# Engineering a nanobody against a HigA2-like helix-turn-helix protein

The starting design is a 120-residue nanobody that sets all three of its CDR loops against a largely helical surface of its target, a HigA2-like helix-turn-helix domain-containing protein.

Target sequence: MSNQNVFEFVTDDPIRFNMLALKSKLVMVLVNLIRNKEWSQAEAARQLKVSQPRMSNLFKGQLDKFSIDTLLEMILGVGYKLDMDFDPSNGREPLELTLKKAVL

Starting nanobody: QLQLVESGGGLVQAGGSMRLSCAASGTIIGYVMGWHRQAPGKQRELVARIFGDLIKYDDSVKGRFTISRDNTKNTVYLQMNSLKVEDTAVYYCAAVSPSGYVRGGAFAYWGQGTQVTVSS

The two are predicted to dock like this:
């Protein structure tokens, strides 16, 4: 298969596109972490101290209803953090991002 | 390894309506979802795509077609209204990961297509 479909998604707002791509990944991470806890949406809402409608919007992937800050706070609330490893000598991939358990 | 299966195609009279569905084997939240079509003797062309609140339509279908998605059902829809004979094509569902945007190596997953035939 061709691997060049990115050209079909060219937008006048590449910053918005990249922010949305990051949000989509954070939502996927958060939803997966919640499911791994085996929490219902109601229990997740209680644990993360958000309303049930807000939790439903998360599981529906309503990306524009969440800020990146909020998504990071919720990931921490489940017990995980994003850890960054920056290597400026790596001209191709200078930043690695990993999900780790948070120490509380 | 995302698998996509289209349904809802068939024969329809010009001026009519039809709704296509695309069921995915897994979560679609992280994907740009879209519909493409290929008429006989033509290249496959974008019809519509959706990624979060970013939606784009080909000019030939604006105002007549509506793309939507239900992430909880891992399903994408294409509502086609005011159909014309020139809309006759095989319609393909596609999922494109945005992770390849930086390198230009985005993966595309394709369904097998569903035939839409618009008779005059």
């Amino acid at each position: 298969m061709s691997n060049q479909n990115v050209f079909e998604f060219v937008t006048d707002d590449p910053i918005r596109f990249n922010m949305l791509a990051l949000k989509s990944k954070l939502v996927m991470v958060l939803v997966n972490l919640i499911r791994n806890k085996e929490w219902s949406q109601a229990e997740a809402a209680r644990q993360l101290k958000v309303s049930q409608p807000r939790m439903s919007n998360l599981f529906k992937g309503q990306l524009d209803k969440f800020s990146i800050d909020t998504l990071l706070e919720m990931i921490l609330g489940v017990g995980y953090k994003l850890d960054m490893d920056f290597d400026p000598s790596n001209g191709r991939e200078p930043l690695e991002l990993t999900l780790k358990k948070a120490v509380l | 390894q995302l698998q996509l299966v289209e349904s809802g195609g068939g024969l329809v009279q010009a001026g009519g309506s039809m709704r296509l569905s695309c069921a995915a084997s897994g979560t679609i939240i992280g994907y740009v979802m879209g519909w493409h079509r290929q008429a006989p003797g033509k290249q496959r062309e974008l019809v519509a795509r959706i990624f979060g609140d970013l939606i784009k339509y080909d000019d030939s279908v604006k105002g007549r077609f509506t793309i939507s998605r239900d992430n909880t059902k891992n399903t994408v829809y294409l509502q086609m209204n005011s159909l014309k004979v020139e809309d006759t094509a095989v319609y393909y569902c596609a999922a494109v990961s945005p992770s390849g945007y930086v390198r230009g190596g985005a993966f595309a997953y394709w369904g097998q297509g569903t035939q839409v035939t618009v008779s005059s």

Nothing here has been measured: all structures and effects on binding are a model's predictions. Residues are numbered sequentially along each chain, without an antibody numbering scheme.

The binder's Phe51, in CDR2, lies against a helical patch formed by target Phe17, Leu20, Ala21 and Ser24. Binder Val32, Leu54, Pro98 and Tyr101 also gather around target Phe17, while binder Ile29 covers target Val27 and Met28. Among the polar contacts, binder Asp53 forms a salt bridge with target Arg16, and framework Asn71 hydrogen-bonds to the backbone of target Lys60.

## G30T and P98V

Judged against the starting design, G30T and P98V together confer improved predicted binding. In CDR1, Gly30 only grazes target Ser24, Lys25 and Met28, whereas threonine supplies a side chain that rests against them. In CDR3, Val98 keeps the proline's contacts with target Phe17 and Ala21. The pose shifts, adding a hydrogen bond from binder Ser99 to target Lys25 and a salt bridge from binder Lys56 to target Asp12. Neither substitution can be credited alone, and both are carried forward.

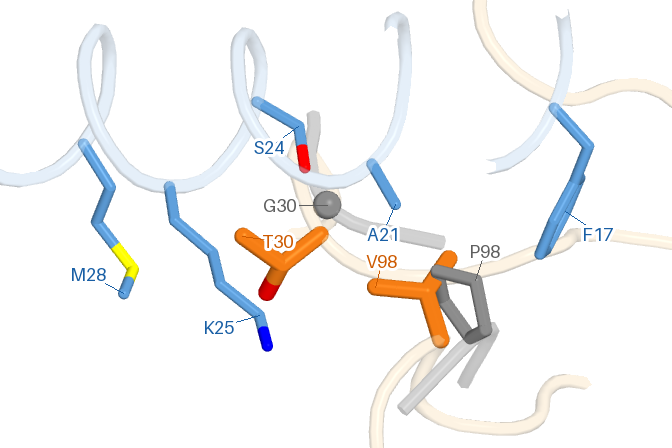
G30T and P98V, with old side chains in gray, new ones in orange, and target Phe17, Ala21, Ser24, Lys25 and Met28 in blue. Here and below, any dashes link polar atoms that lie close in one sampled model; a bond that most other predictions lack is treated as absent in the text.

## I55Y

Compared with the best design so far, the I55Y mutant shows a loss of predicted affinity. Ile55 in CDR2 brushes target Phe9, but tyrosine finds no lasting partner. Binder Val32 and Leu54 also lose Phe9, suggesting that the larger ring disturbs nearby packing.

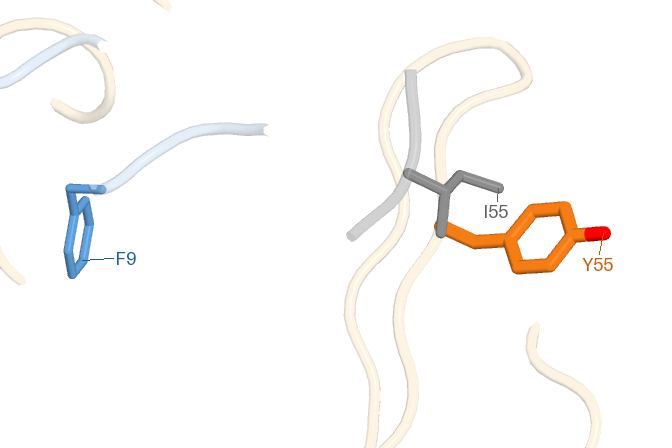
I55Y beside target Phe9.

## G52I

For G52I, the prediction is a setback. Gly52 in CDR2 scarcely reaches target Leu63, while isoleucine meets both Leu20 and Leu63. However, binder Ile29 and Phe51 lose target Ser24, so the added bulk may make its contacts at the expense of others.

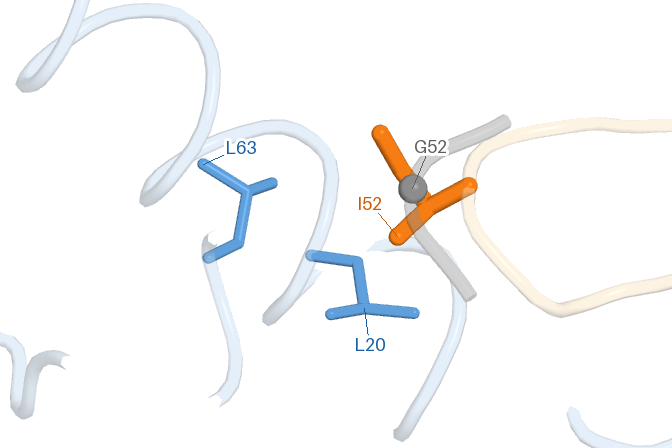
G52I beside target Leu20 and Leu63.

## G52V

Set against the best design so far, G52V diminishes predicted binding. Valine also improves on glycine's reach to target Leu20 and Leu63, but the pose shifts, parting binder Leu54 from target Phe9 and binder Tyr101 from target Val10. Valine and isoleucine both branch at the β-carbon, which may be awkward in a place shaped around glycine.

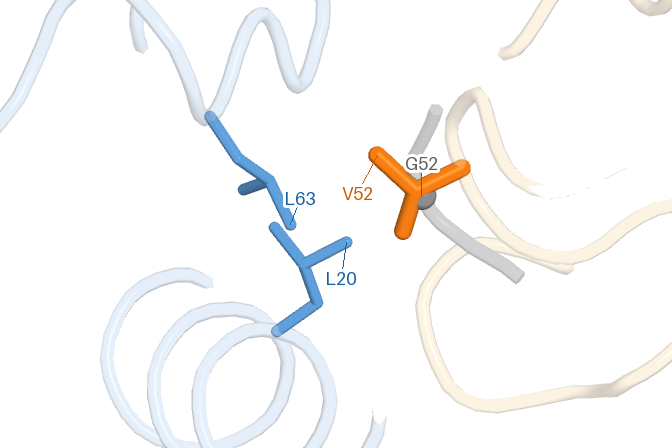
G52V beside target Leu20 and Leu63.

## F51W

The binder carrying F51W has lower computed affinity than the best design so far. Tryptophan keeps the phenylalanine's contacts with target Phe17, Leu20, Ala21 and Ser24, and trades Phe9 for Val10. Elsewhere, the salt bridge from binder Lys56 to target Asp12 disappears. The larger ring may be hard to accommodate without straining the rest of the interface.

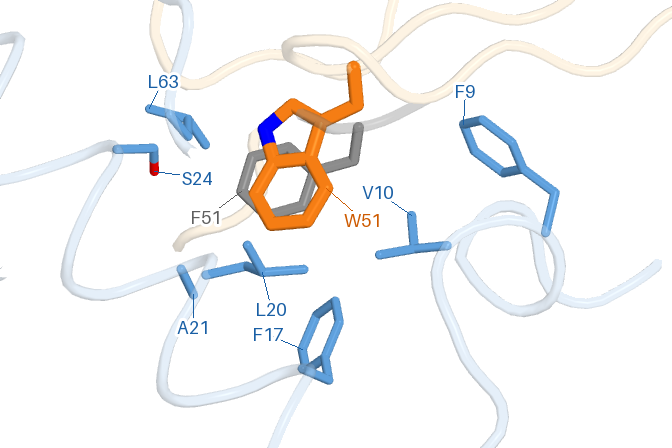
F51W among target Phe9, Val10, Phe17, Leu20, Ala21 and Ser24.

## R49V

The modelled result for R49V is an improvement. Arg49 in CDR2 forms a salt bridge with target Glu8 and hydrogen bonds to the backbone of Asn5 and Val6. Valine gives these up and nestles against target Val6, Phe9 and Val10. In the shifted pose, binder Leu46 reaches target Phe9, and binder Val32 moves onto target Phe7 and Phe17.

Burying a charge costs favorable interactions with water, so a compact nonpolar side chain plausibly suits this hydrophobic stretch better. R49V is carried forward.

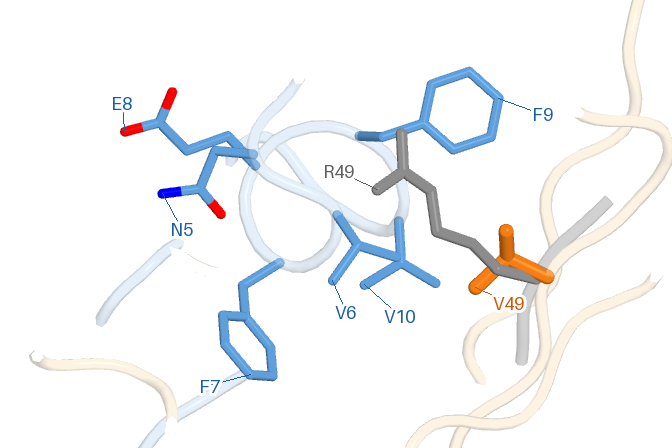
R49V with the target segment from Asn5 to Val10.

## G100A

Judged against the best design so far, which now includes Val49, G100A weakens predicted binding. Gly100 in CDR3 lightly touches target Phe7, and alanine holds no stable contact. The pose moves and binder Val32 loses Phe7, perhaps because the loop relies on glycine's backbone freedom.

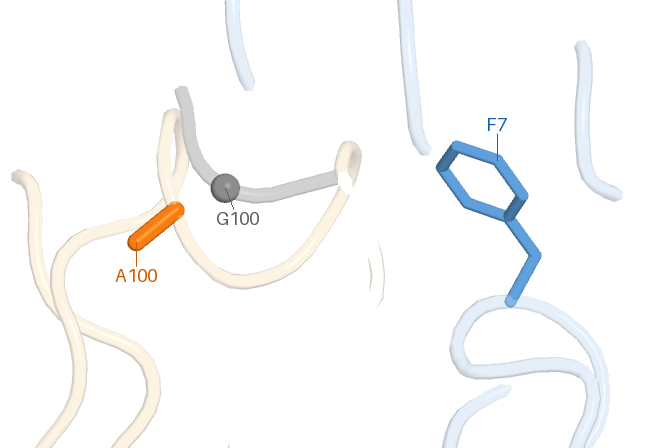
G100A near target Phe7.

## T30I

In comparison to the best design so far, the T30I mutant shows essentially unchanged predicted affinity. Although the pose shifts, isoleucine covers target Ser24, Lys25 and Met28 just as threonine does. The hydroxyl therefore seems dispensable, and extra hydrophobicity brings no evident benefit. Thr30 stays.

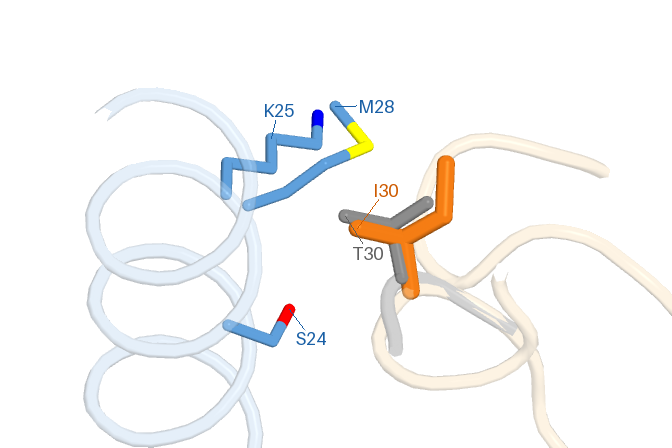
T30I beside target Ser24, Lys25 and Met28.

## V32T

V32T is a predicted setback. Val32 in CDR1 sits against target Phe7 and Phe17, whereas threonine only skims these rings and Val6. Since the two side chains are nearly the same shape, the likely cause is polarity: a hydroxyl replaces a methyl group in aromatic surroundings.

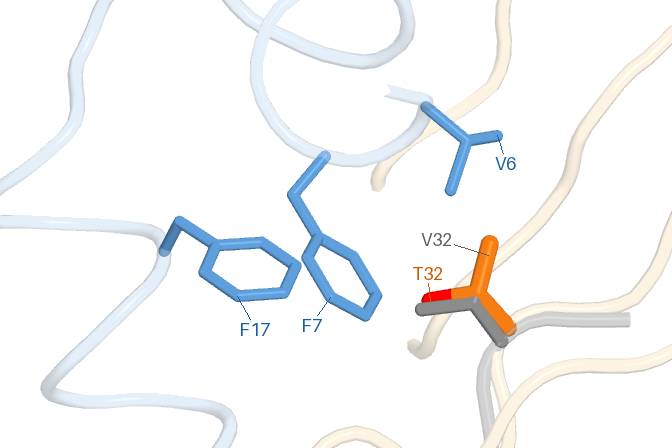
V32T among target Val6, Phe7 and Phe17.

## T27L

Relative to the best design so far, T27L confers no clear change in modelled binding. Thr27 in CDR1 leans on target Met28, while leucine makes only glancing contact with Met28, Asn32 and Arg35. The position appears to contribute little, and threonine is retained.

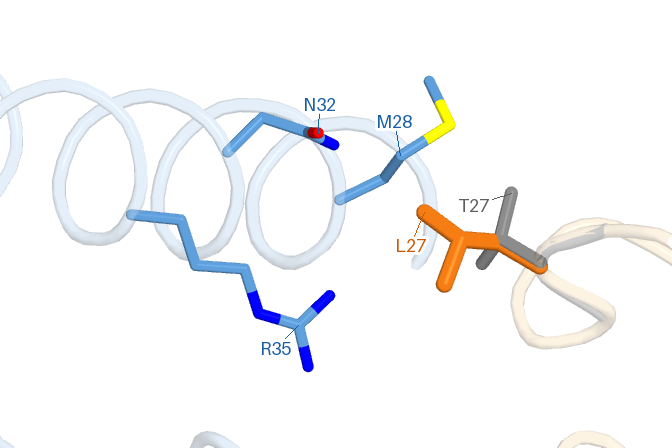
T27L near target Met28, Asn32 and Arg35.

## Y57V and G105E

The mutant carrying Y57V and G105E loses predicted affinity relative to the best design so far. In CDR2, valine gives up the faint contact of Tyr57 with target Phe9. In CDR3, Gly105 shares a backbone hydrogen bond with target Val6, but glutamate merely brushes Val6 and Phe7. Losing that bond and placing a charge beside nonpolar residues could explain the result, though the substitutions are not tested separately.

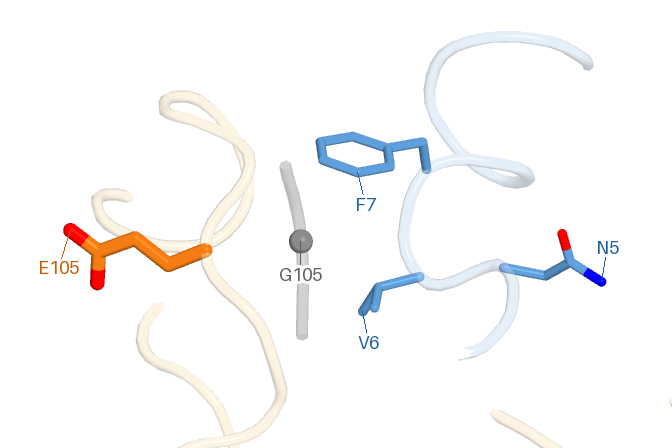
G105E near target Asn5, Val6 and Phe7.

## V32N and V96W

For V32N with V96W, the computed outcome is a large setback. Binder Val32 and Val96, the latter in CDR3, both contact target Phe7. Afterwards neither does: Asn32 keeps only target Phe17, and Trp96 lies against target Val6 in a shifted pose. New salt bridges elsewhere do not compensate. A penalty for polarity at position 32 would agree with V32T, but the tryptophan's bulk may contribute too.

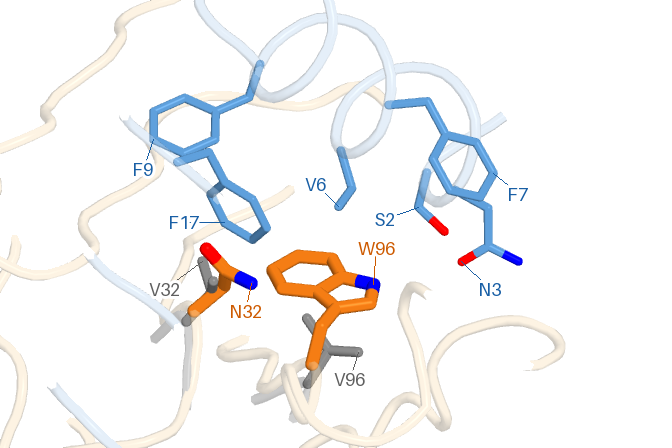
V32N and V96W with target Val6, Phe7, Phe9 and Phe17.

## D53W and Y101I

Judged against the best design so far, D53W with Y101I confers diminished predicted binding. Binder Asp53 pairs with target Arg16 but also lies near the like charge of target Asp64. Tryptophan removes both the attraction and the repulsion while still touching Asp64. In CDR3, Ile101 keeps the tyrosine's contacts with target Phe7 and Phe17 and adds Val6. Lost packing elsewhere, including binder Val32 against Phe7, may matter, but neither substitution can be singled out.

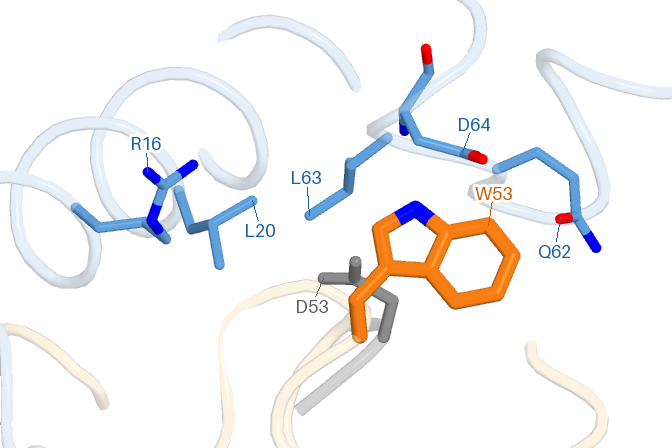
D53W near target Arg16, Leu20 and Asp64.

## F51V

Compared with the best design so far, the F51V mutant shows a large loss of predicted affinity. Phe51 spans target Phe17, Leu20, Ala21, Ser24 and Leu63, of which valine reaches only Phe17. Taken with F51W, this suggests a site sized for phenylalanine, where too little side chain costs more than too much.

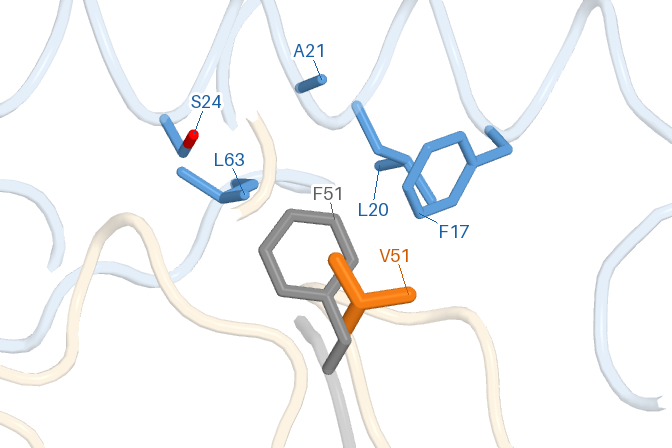
F51V with target Phe17, Leu20, Ala21, Ser24 and Leu63.

## Y101E

Y101E is predicted to be a neutral change. Tyr101 rests on target Phe7 and Phe17, while glutamate has no persistent contact with the target. The contacts do not explain why this costs so little. The substitution is not kept.

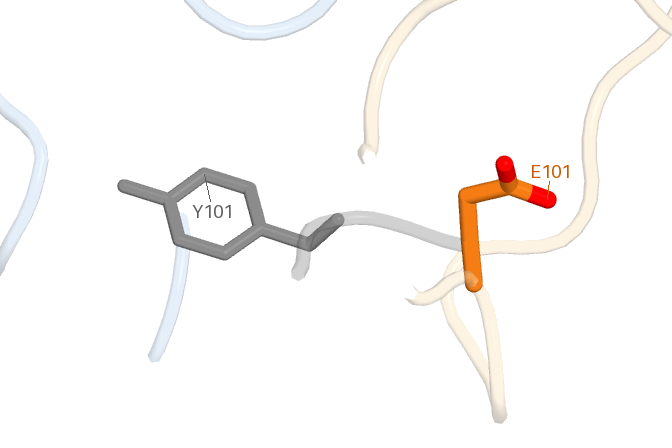
Y101E with the old binder laid onto the new pose and no target residue close enough to draw.

## D53Q

Against the best design so far, D53Q leaves expected binding about the same. Glutamine loses the salt bridge to target Arg16 but stays beside target Asp64 without repelling it. The two effects may roughly cancel, and Asp53 remains.

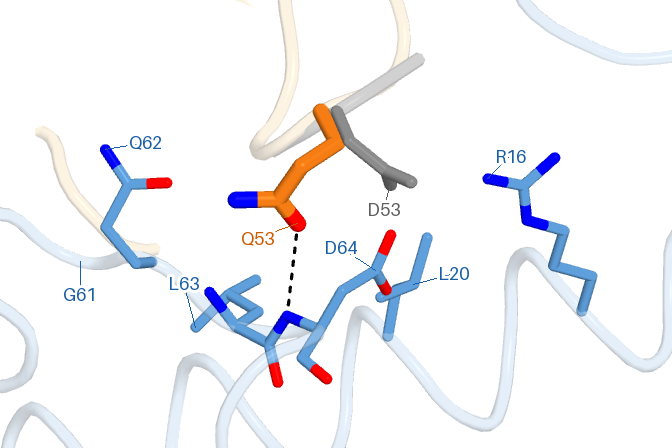
D53Q near target Arg16, Leu20 and Asp64.

## G52A

The binder carrying G52A gains predicted affinity over the best design so far. Where glycine only grazes target Leu63, alanine's methyl group settles against Leu20 and Leu63. The pose shifts, bringing binder Val32 and Val96 onto target Val6 and giving binder Val102 a backbone hydrogen bond with target Gln4.

Isoleucine and valine reach the same leucines yet fare worse, so the space probably suits only a small side chain. Those mutants precede R49V, however, which makes the comparison imperfect. G52A is carried forward.

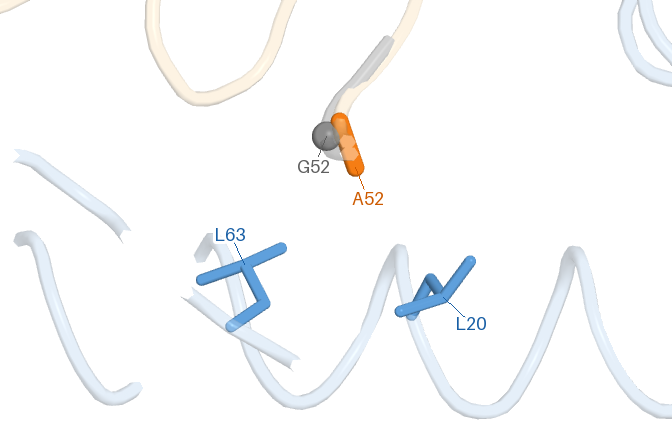
G52A beside target Leu20 and Leu63.

## D53F and F107Y

Together, D53F and F107Y are a predicted setback. Phe53 exchanges the salt bridge for packing against target Arg16, Leu20 and Asp64. In CDR3, Phe107 contacts target Phe9, whereas tyrosine meets Val6 instead. The pose shifts, and the bond between binder Val102 and target Gln4 is lost. Either substitution could be responsible, and neither is kept.

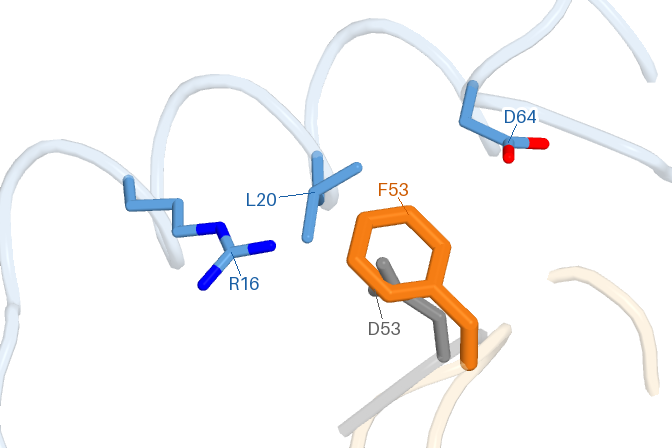
D53F with target Arg16, Leu20 and Asp64.

## The final design: G30T, R49V, G52A and P98V

The best design overall carries G30T, R49V, G52A and P98V. Its predicted binding is far better than that of the starting nanobody, and its interface is modelled with confidence.

Final nanobody: QLQLVESGGGLVQAGGSMRLSCAASGTIITYVMGWHRQAPGKQRELVAVIFADLIKYDDSVKGRFTISRDNTKNTVYLQMNSLKVEDTAVYYCAAVSVSGYVRGGAFAYWGQGTQVTVSS

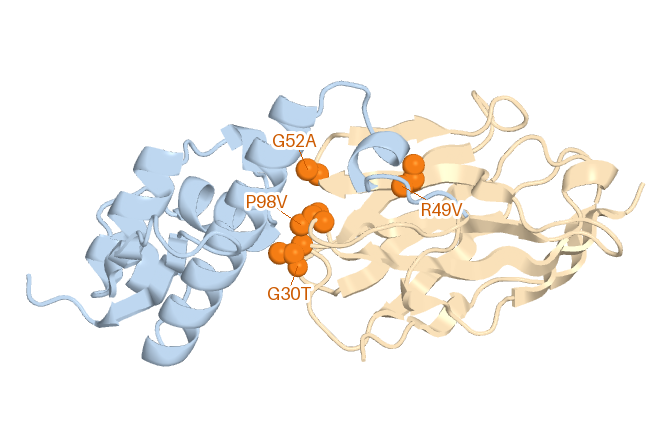
The final complex, with the target in pale blue, the binder in pale orange, and the G30T, R49V, G52A and P98V side chains as orange spheres.

## What this target wants from a binder

The predictions favor hydrophobic side chains of closely matched size. Binder position 51 anchors the interface on target Phe17, Leu20, Ala21 and Ser24, and phenylalanine outperforms both valine and tryptophan there. Next to it, position 52 does best with alanine against target Leu20 and Leu63. Valines at binder positions 32 and 49 suit the nonpolar surface around target Val6, Val10 and Phe17. Binder Thr30 and Val98 are favored as a pair, with isoleucine serving about as well at 30.

Binder positions 27, 53 and 101 each tolerate a substitution that gives up a contact, although both double mutants with an aromatic residue at 53 fare worse. The predictions argue against polarity at 32, arginine at 49, β-branched bulk at 52, tyrosine at 55 and alanine in place of Gly100. On this surface, they favor a snug nonpolar fit over extra bulk or extra salt bridges.